# Side-chain replacements in a minibinder against acetyltransferase YpeA

The target was acetyltransferase YpeA from Pseudoalteromonas.

Target sequence: MAITITTGTFKDITAVSKHIPELLTTIDNQALDSRLNNKKALILVAYLEDTLVGFKIGYEQSTTQFYSWLGGVHFKYRRRGIAKKLLIQQEQWAAEQGYTHIHVKSMNQFPQMLTMLITNGYHIAGYVDKQSTMLSKIKFLKQLAK

Starting binder sequence: RVYRARLRDGLRVEVRGDRLTLRQGDRTDVIRGVRKSRNVLAFAKGDIRAVFDARERQLVLRYKGRKVIVLWEPA

Modelled complex:
Amino acid sequence: MAITITTGTFKDITAVSKHIPELLTTIDNQALDSRLNNKKALILVAYLEDTLVGFKIGYEQSTTQFYSWLGGVHFKYRRRGIAKKLLIQQEQWAAEQGYTHIHVKSMNQFPQMLTMLITNGYHIAGYVDKQSTMLSKIKFLKQLAK
Amino acid sequence: RVYRARLRDGLRVEVRGDRLTLRQGDRTDVIRGVRKSRNVLAFAKGDIRAVFDARERQLVLRYKGRKVIVLWEPA
């Protein structure tokens, strides 16, 4: 079986997010458009043949800094390396566009994401206190290859 | 091993040995690769560019102004 990664749309994100329970709220086009606010952005989607199985979205924070905002994999299609593949492709695109760094935020409630980031060369660059350690944000940073 | 995939827009991709075959509608392109390393083949024909990495089981294809990444699971 082959997984295909290509650029996607807001509609793709909305459709696949219904199968990603870690995204605690429904993601709709208005929320996506408002967050991007006309910034340069990348939407990646993953397909297994005709089945939409994952997404990753990020946007420009500055001419050198790219922000990896959201991503997820359909719960039935996990443990196939899809999240890592999406992350790698996002990084490669960001480097091709001239960004020098990519930023990601995660939380303690997502240990598999934390592990993936660390094992793929991200460094912890900050911690934002919230109501609890489970809700606090962990800031990650990676310098992209030239 | 033969690496086959069908993309959602009907493009069919095959990597067999050092050949890349792209089929879409009535169009068929057969492209012989240039070996870049033990595991890496590069393909070029007209506006088609691709790189296949056998270790990663990955094809990066640039075709009709878009980039598509195809990833195969282990045999």

All structures and binding effects described here were computed rather than measured, and should be read as predictions.

## R6->N

R6->N likely made the binder neither tighter nor looser than the starting design, which remained the template (the best design so far). In the binder's first strand, R6 had formed a salt bridge with target D50, whereas asparagine only grazed target E49. That salt bridge therefore seemed dispensable in this design.

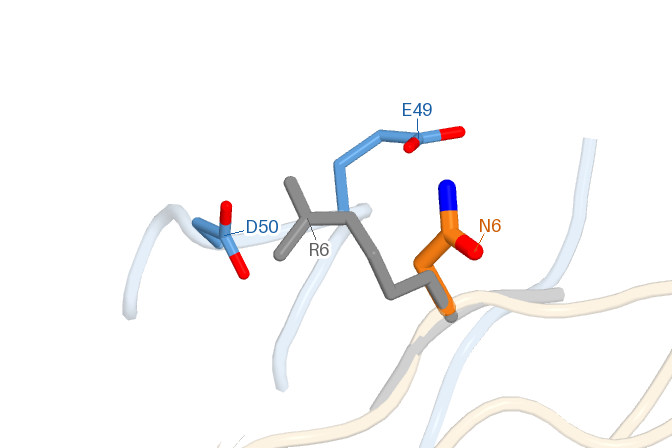
R6->N beside target E49 and D50, with the old side chain gray, the new one orange and target residues blue. Here and below, any dashes link polar atoms that lie close in one sampled model; a bond that most other predictions lack is treated as absent in the text.

## E73->K

Modelling suggested that E73->K left affinity far lower than before. The binder's loop residue E73 had made a backbone hydrogen bond with target M1 and a salt bridge with target R80. Lysine lost both and placed a positive charge near R80, probably causing repulsion. Binder R62 also lost its salt bridge to target E96.

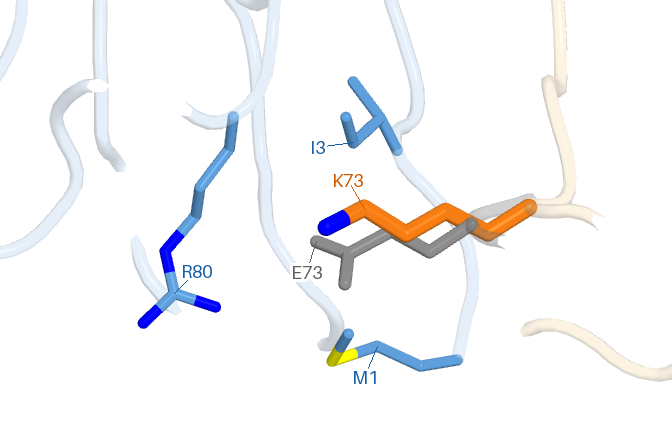
E73->K with target M1, I3 and R80.

## R62->Y

Against the template, R62->Y was predicted to give a far better binder, and this mutant became the template. In the eighth strand, R62 had paired with target E96, but tyrosine made no consistent contact, and binder K67 lost its own bridge to E96. Elsewhere, binder R6 settled against target E49, and binder D9 gained a backbone hydrogen bond to target D50 despite their like charges. These shifts did not readily explain so large a gain.

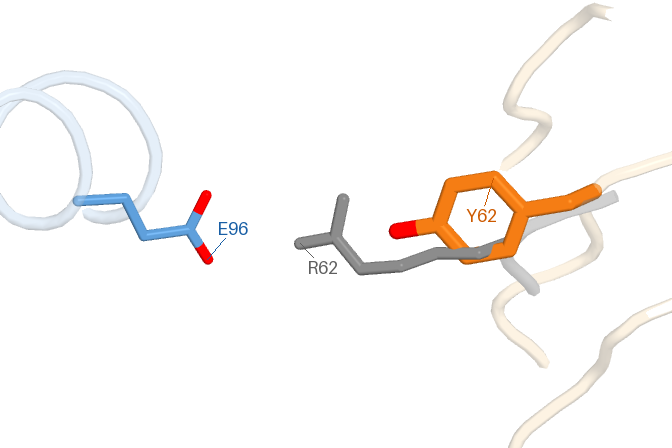
R62->Y with target E96.

## R6->H

R6->H likely made the binder looser than the template. Here R6 lay against target E49 and formed a salt bridge with it, while the shorter, largely neutral histidine scarcely reached it. Binder D9 also lost its bond to target D50. Since asparagine had been tolerated earlier, the cost may have depended on the template or on histidine itself.

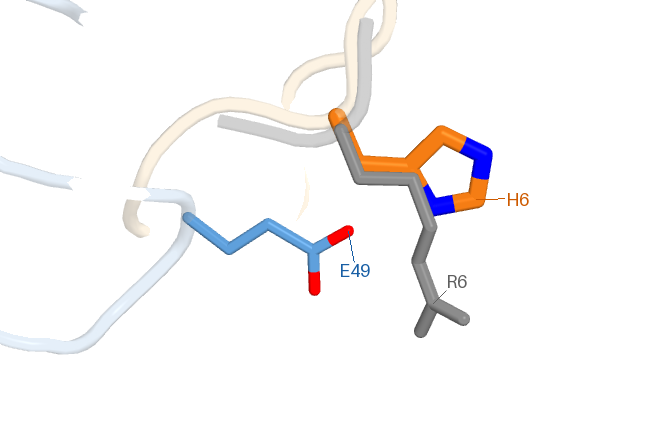
R6->H with target E49.

## R8->K

The model suggested that R8->K lowered affinity. In the first strand, R8 had both rested against target Y47 and hydrogen-bonded to it. Lysine kept the packing and the charge but lost the bond, implying that arginine's flat guanidinium group offered more than charge alone.

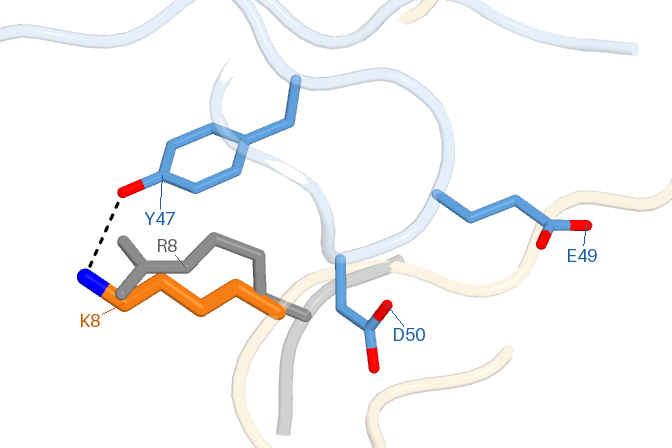
R8->K with target Y47, E49 and D50.

## L71->F

L71->F was predicted to yield a better binder and was carried forward. In the ninth strand, leucine had paired with the backbone of target I3 and packed against target I5 and K85. Phenylalanine preserved these contacts and also packed against I3, plausibly covering the nonpolar patch more fully. Binder R6 and R8 also regained salt bridges to target D50 and D12, respectively.

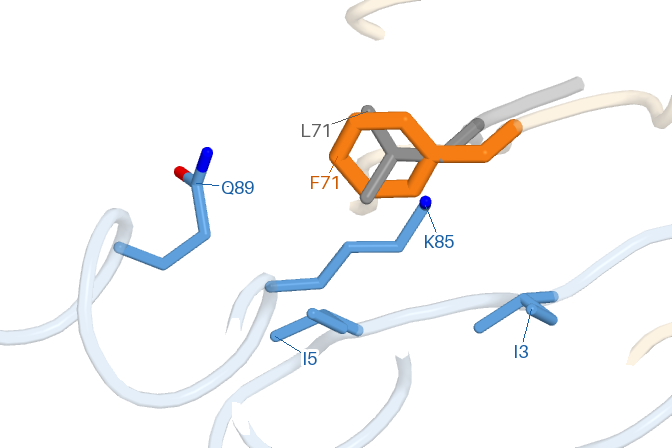
L71->F with target I3, I5, K85 and Q89.

## W72->F

W72->F likely loosened binding relative to the template. The ninth-strand tryptophan had lain against target A2, whereas phenylalanine only brushed A2 and M1, suggesting that the larger ring supplied useful reach. Binder R8 also lost its bridge to target D12, and new packing of binder V68 and V70 against target T4 apparently did not compensate.

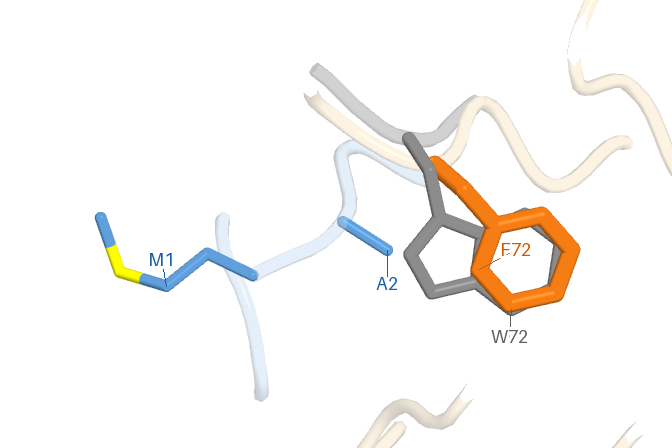
W72->F with target M1 and A2.

## A5->N

In the model, A5->N left affinity lower than before. The first-strand alanine had hardly contacted target A2 and E49. Asparagine packed against A2 and hydrogen-bonded to target T4, but neighbouring binder R6 lost its backbone hydrogen bond to E49. The larger side chain may have disturbed the seating of the strand.

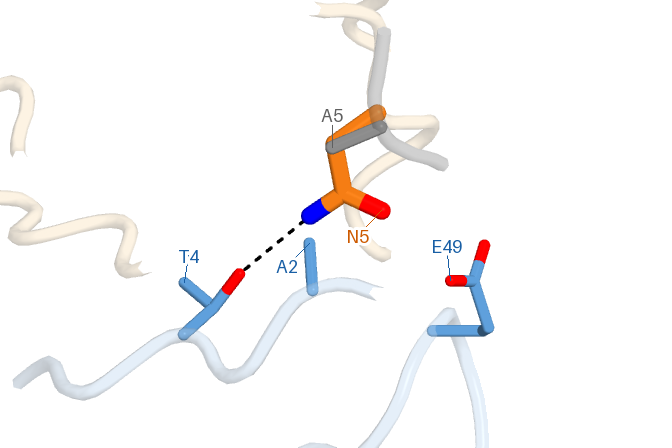
A5->N with target A2, T4 and E49.

## F71->I

Against the template, F71->I was predicted to give a far poorer binder. Phenylalanine had covered target I3, I5 and K85, but the mutant could not be placed reliably, so its contacts were unknown. Because the isomeric leucine had been accommodated, branching next to the backbone was a possible cause.

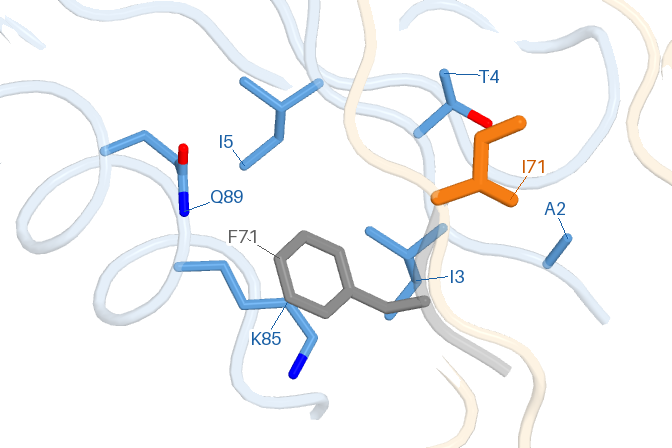
F71->I with target A2, I3, T4, I5, K85 and Q89.

## F71->M

F71->M likely left binding about as tight as before, and the template kept phenylalanine. Methionine retained the backbone pairing with target I3 and the packing against I3, I5 and K85. A flexible, unbranched side chain thus appeared able to stand in for the aromatic ring.

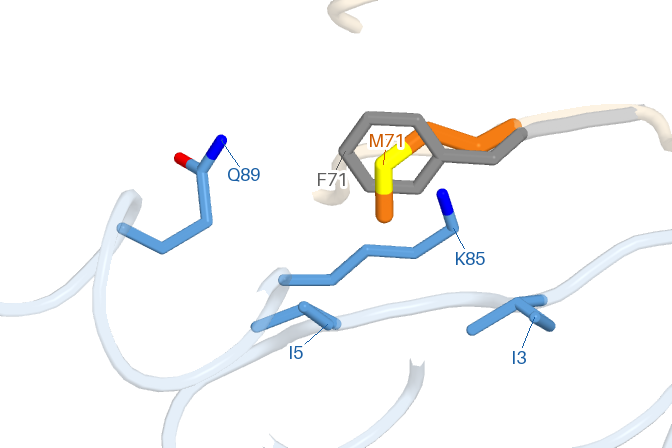
F71->M with target I3, I5, K85 and Q89.

## V68->Y

The model suggested that V68->Y raised affinity, and this mutant became the template. In the ninth strand, valine had only skimmed target T4, I5 and T6. Tyrosine packed against both threonines, probably because its ring could span these neighbours on one face of the target strand. Binder R66 also gained a hydrogen bond to the backbone of target T7.

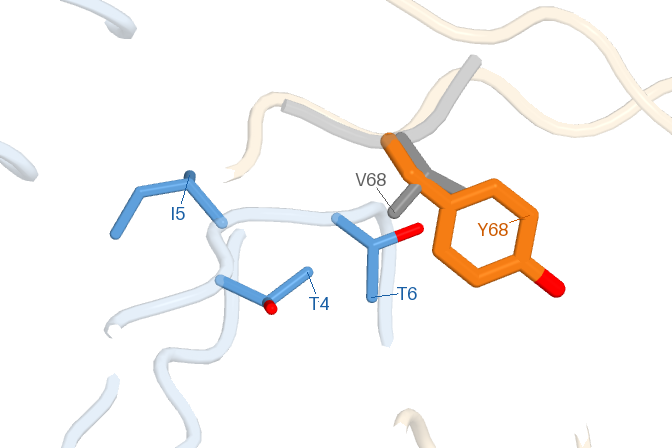
V68->Y with target T4, I5 and T6.

## R8->Y

R8->Y was predicted to leave the binder much poorer than the template. Tyrosine packed against target T6 and Y47 but gave up arginine's salt bridge to target D12 and hydrogen bond to Y47. Binder Y68 also lost its packing against T6. As with lysine, packing at this position seemed insufficient without arginine's polar contacts.

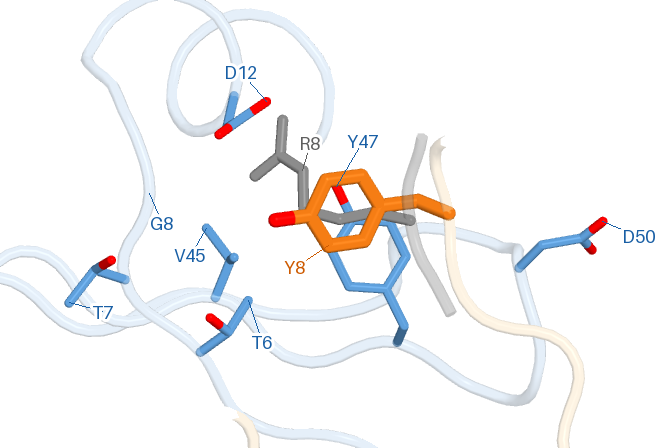
R8->Y with nearby target residues, including T6, D12 and Y47.

## R4->L

R4->L likely made the binder neither tighter nor looser, and the replacement was not retained. The first-strand arginine had only glancing contact with target E49, as did leucine with target A2 and E49. The position appeared too peripheral for this change in chemistry to matter.

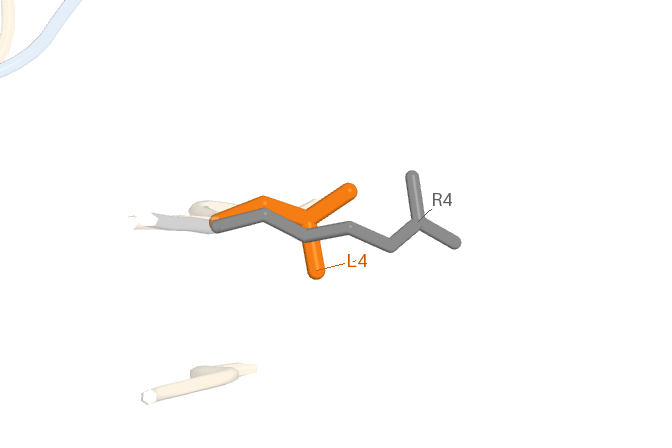
R4->L, with no target residue near enough to be drawn.

## I69->L

Modelled affinity was lower after I69->L. Both ninth-strand residues paired with the backbone of target I5 and packed against target Q89, and leucine added packing against I5. However, binder R6 lost its backbone pairing with target D50, and binder R8 traded its hydrogen bond to target Y47 for one to the T7 backbone. The altered shape may have shifted the wider interface.

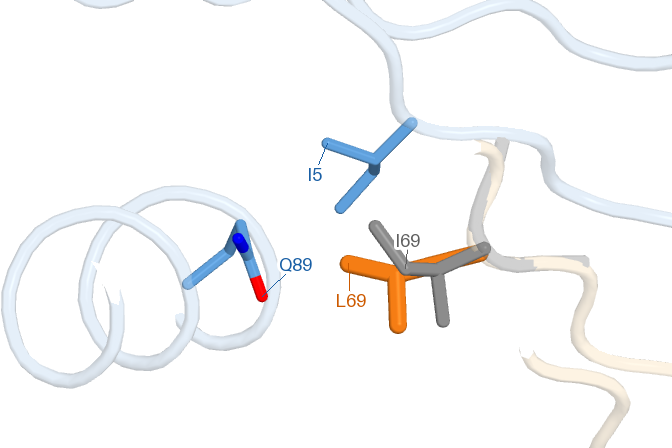
I69->L with target I5 and Q89.

## F71->E

F71->E was predicted to leave binding essentially unchanged, and phenylalanine stayed in the template. Glutamate kept the backbone pairing with target I3 but exchanged the ring's packing for a salt bridge with target K85. The charge pair presumably offset the lost nonpolar contact.

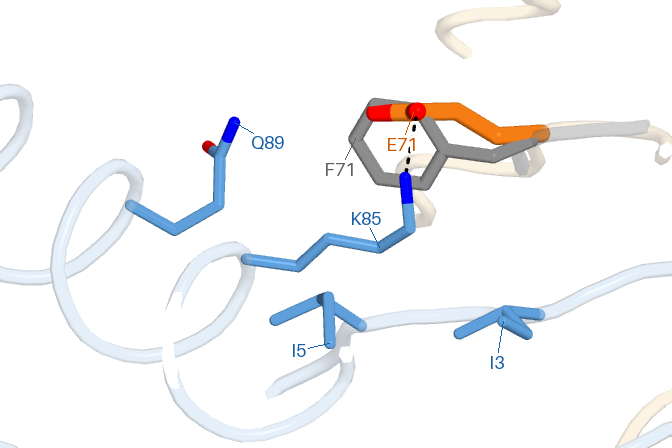
F71->E with target I3, I5, K85 and Q89.

## I69->W

I69->W likely made the binder looser than the template. Tryptophan kept isoleucine's contacts, added packing against target I5 and T6, and hydrogen-bonded to target Q89. Yet binder E73 lost its packing against target M1 and its bridge to target R80. As with leucine, local gains seemed to come at the expense of contacts elsewhere.

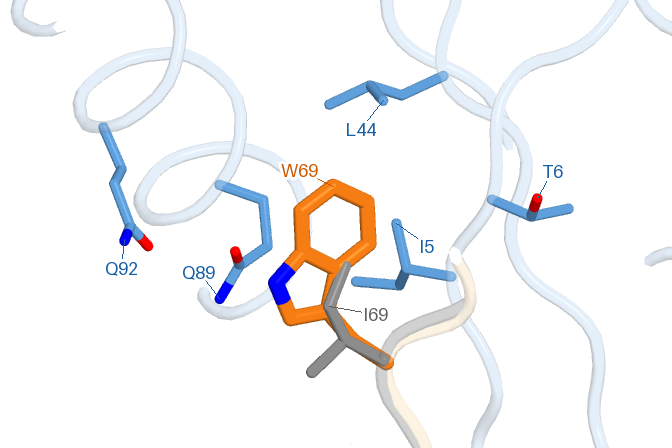
I69->W with target I5, T6, L44, Q89 and Q92.

## E73->F

The model suggested that E73->F left affinity far lower than before. Glutamate had engaged target M1 and R80, whereas no dependable binding arrangement emerged for the mutant. Together with the lysine result, this pointed to a preference for an acidic side chain near R80.

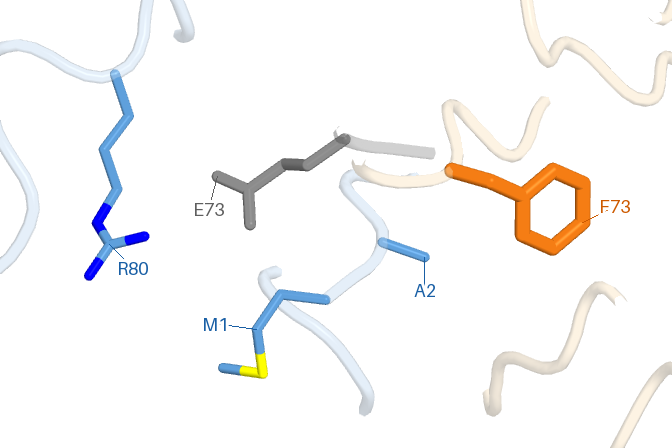
E73->F laid onto the template's pose, with target M1, A2 and R80.

## The resulting design

The best design combined R62->Y, V68->Y and L71->F. It was predicted to bind far better than the starting design, with a confidently modelled interface.

Final binder sequence: RVYRARLRDGLRVEVRGDRLTLRQGDRTDVIRGVRKSRNVLAFAKGDIRAVFDARERQLVLYYKGRKYIVFWEPA

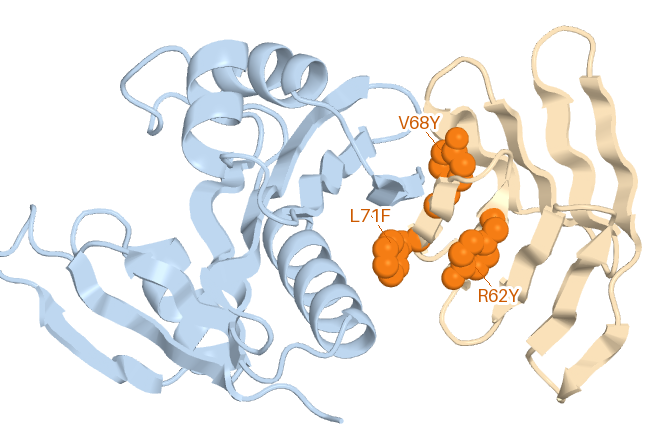
The final complex, with the target pale blue, the binder pale orange and side chains differing from the start as orange spheres.

## What the predictions favored

The predictions favored a binder that paired with the target's N-terminal segment, with binder positions 69, 71 and 73 hydrogen-bonded to the backbones of target I5, I3 and M1. Along this stretch they preferred tyrosine at 68 over target T4 and T6, isoleucine at 69 against target Q89, tryptophan at 72 against target A2, and glutamate at 73 beside target R80. Position 71 accepted either packing from phenylalanine or methionine, or a salt bridge from glutamate to target K85.

In the binder's first strand, arginine was favored at 8 for target D12 and Y47, and less firmly at 6 for target E49 and D50. Position 4 tolerated leucine, while position 5 did better with alanine than asparagine. In the eighth strand, tyrosine was strongly preferred to arginine at 62, for reasons the contacts left unclear.

The predictions weighed most heavily against lysine or phenylalanine at binder position 73, isoleucine at 71 and tyrosine at 8. They also disfavored histidine at 6, lysine at 8, phenylalanine at 72, and the replacements at 5 and 69 that added local contacts while disrupting others.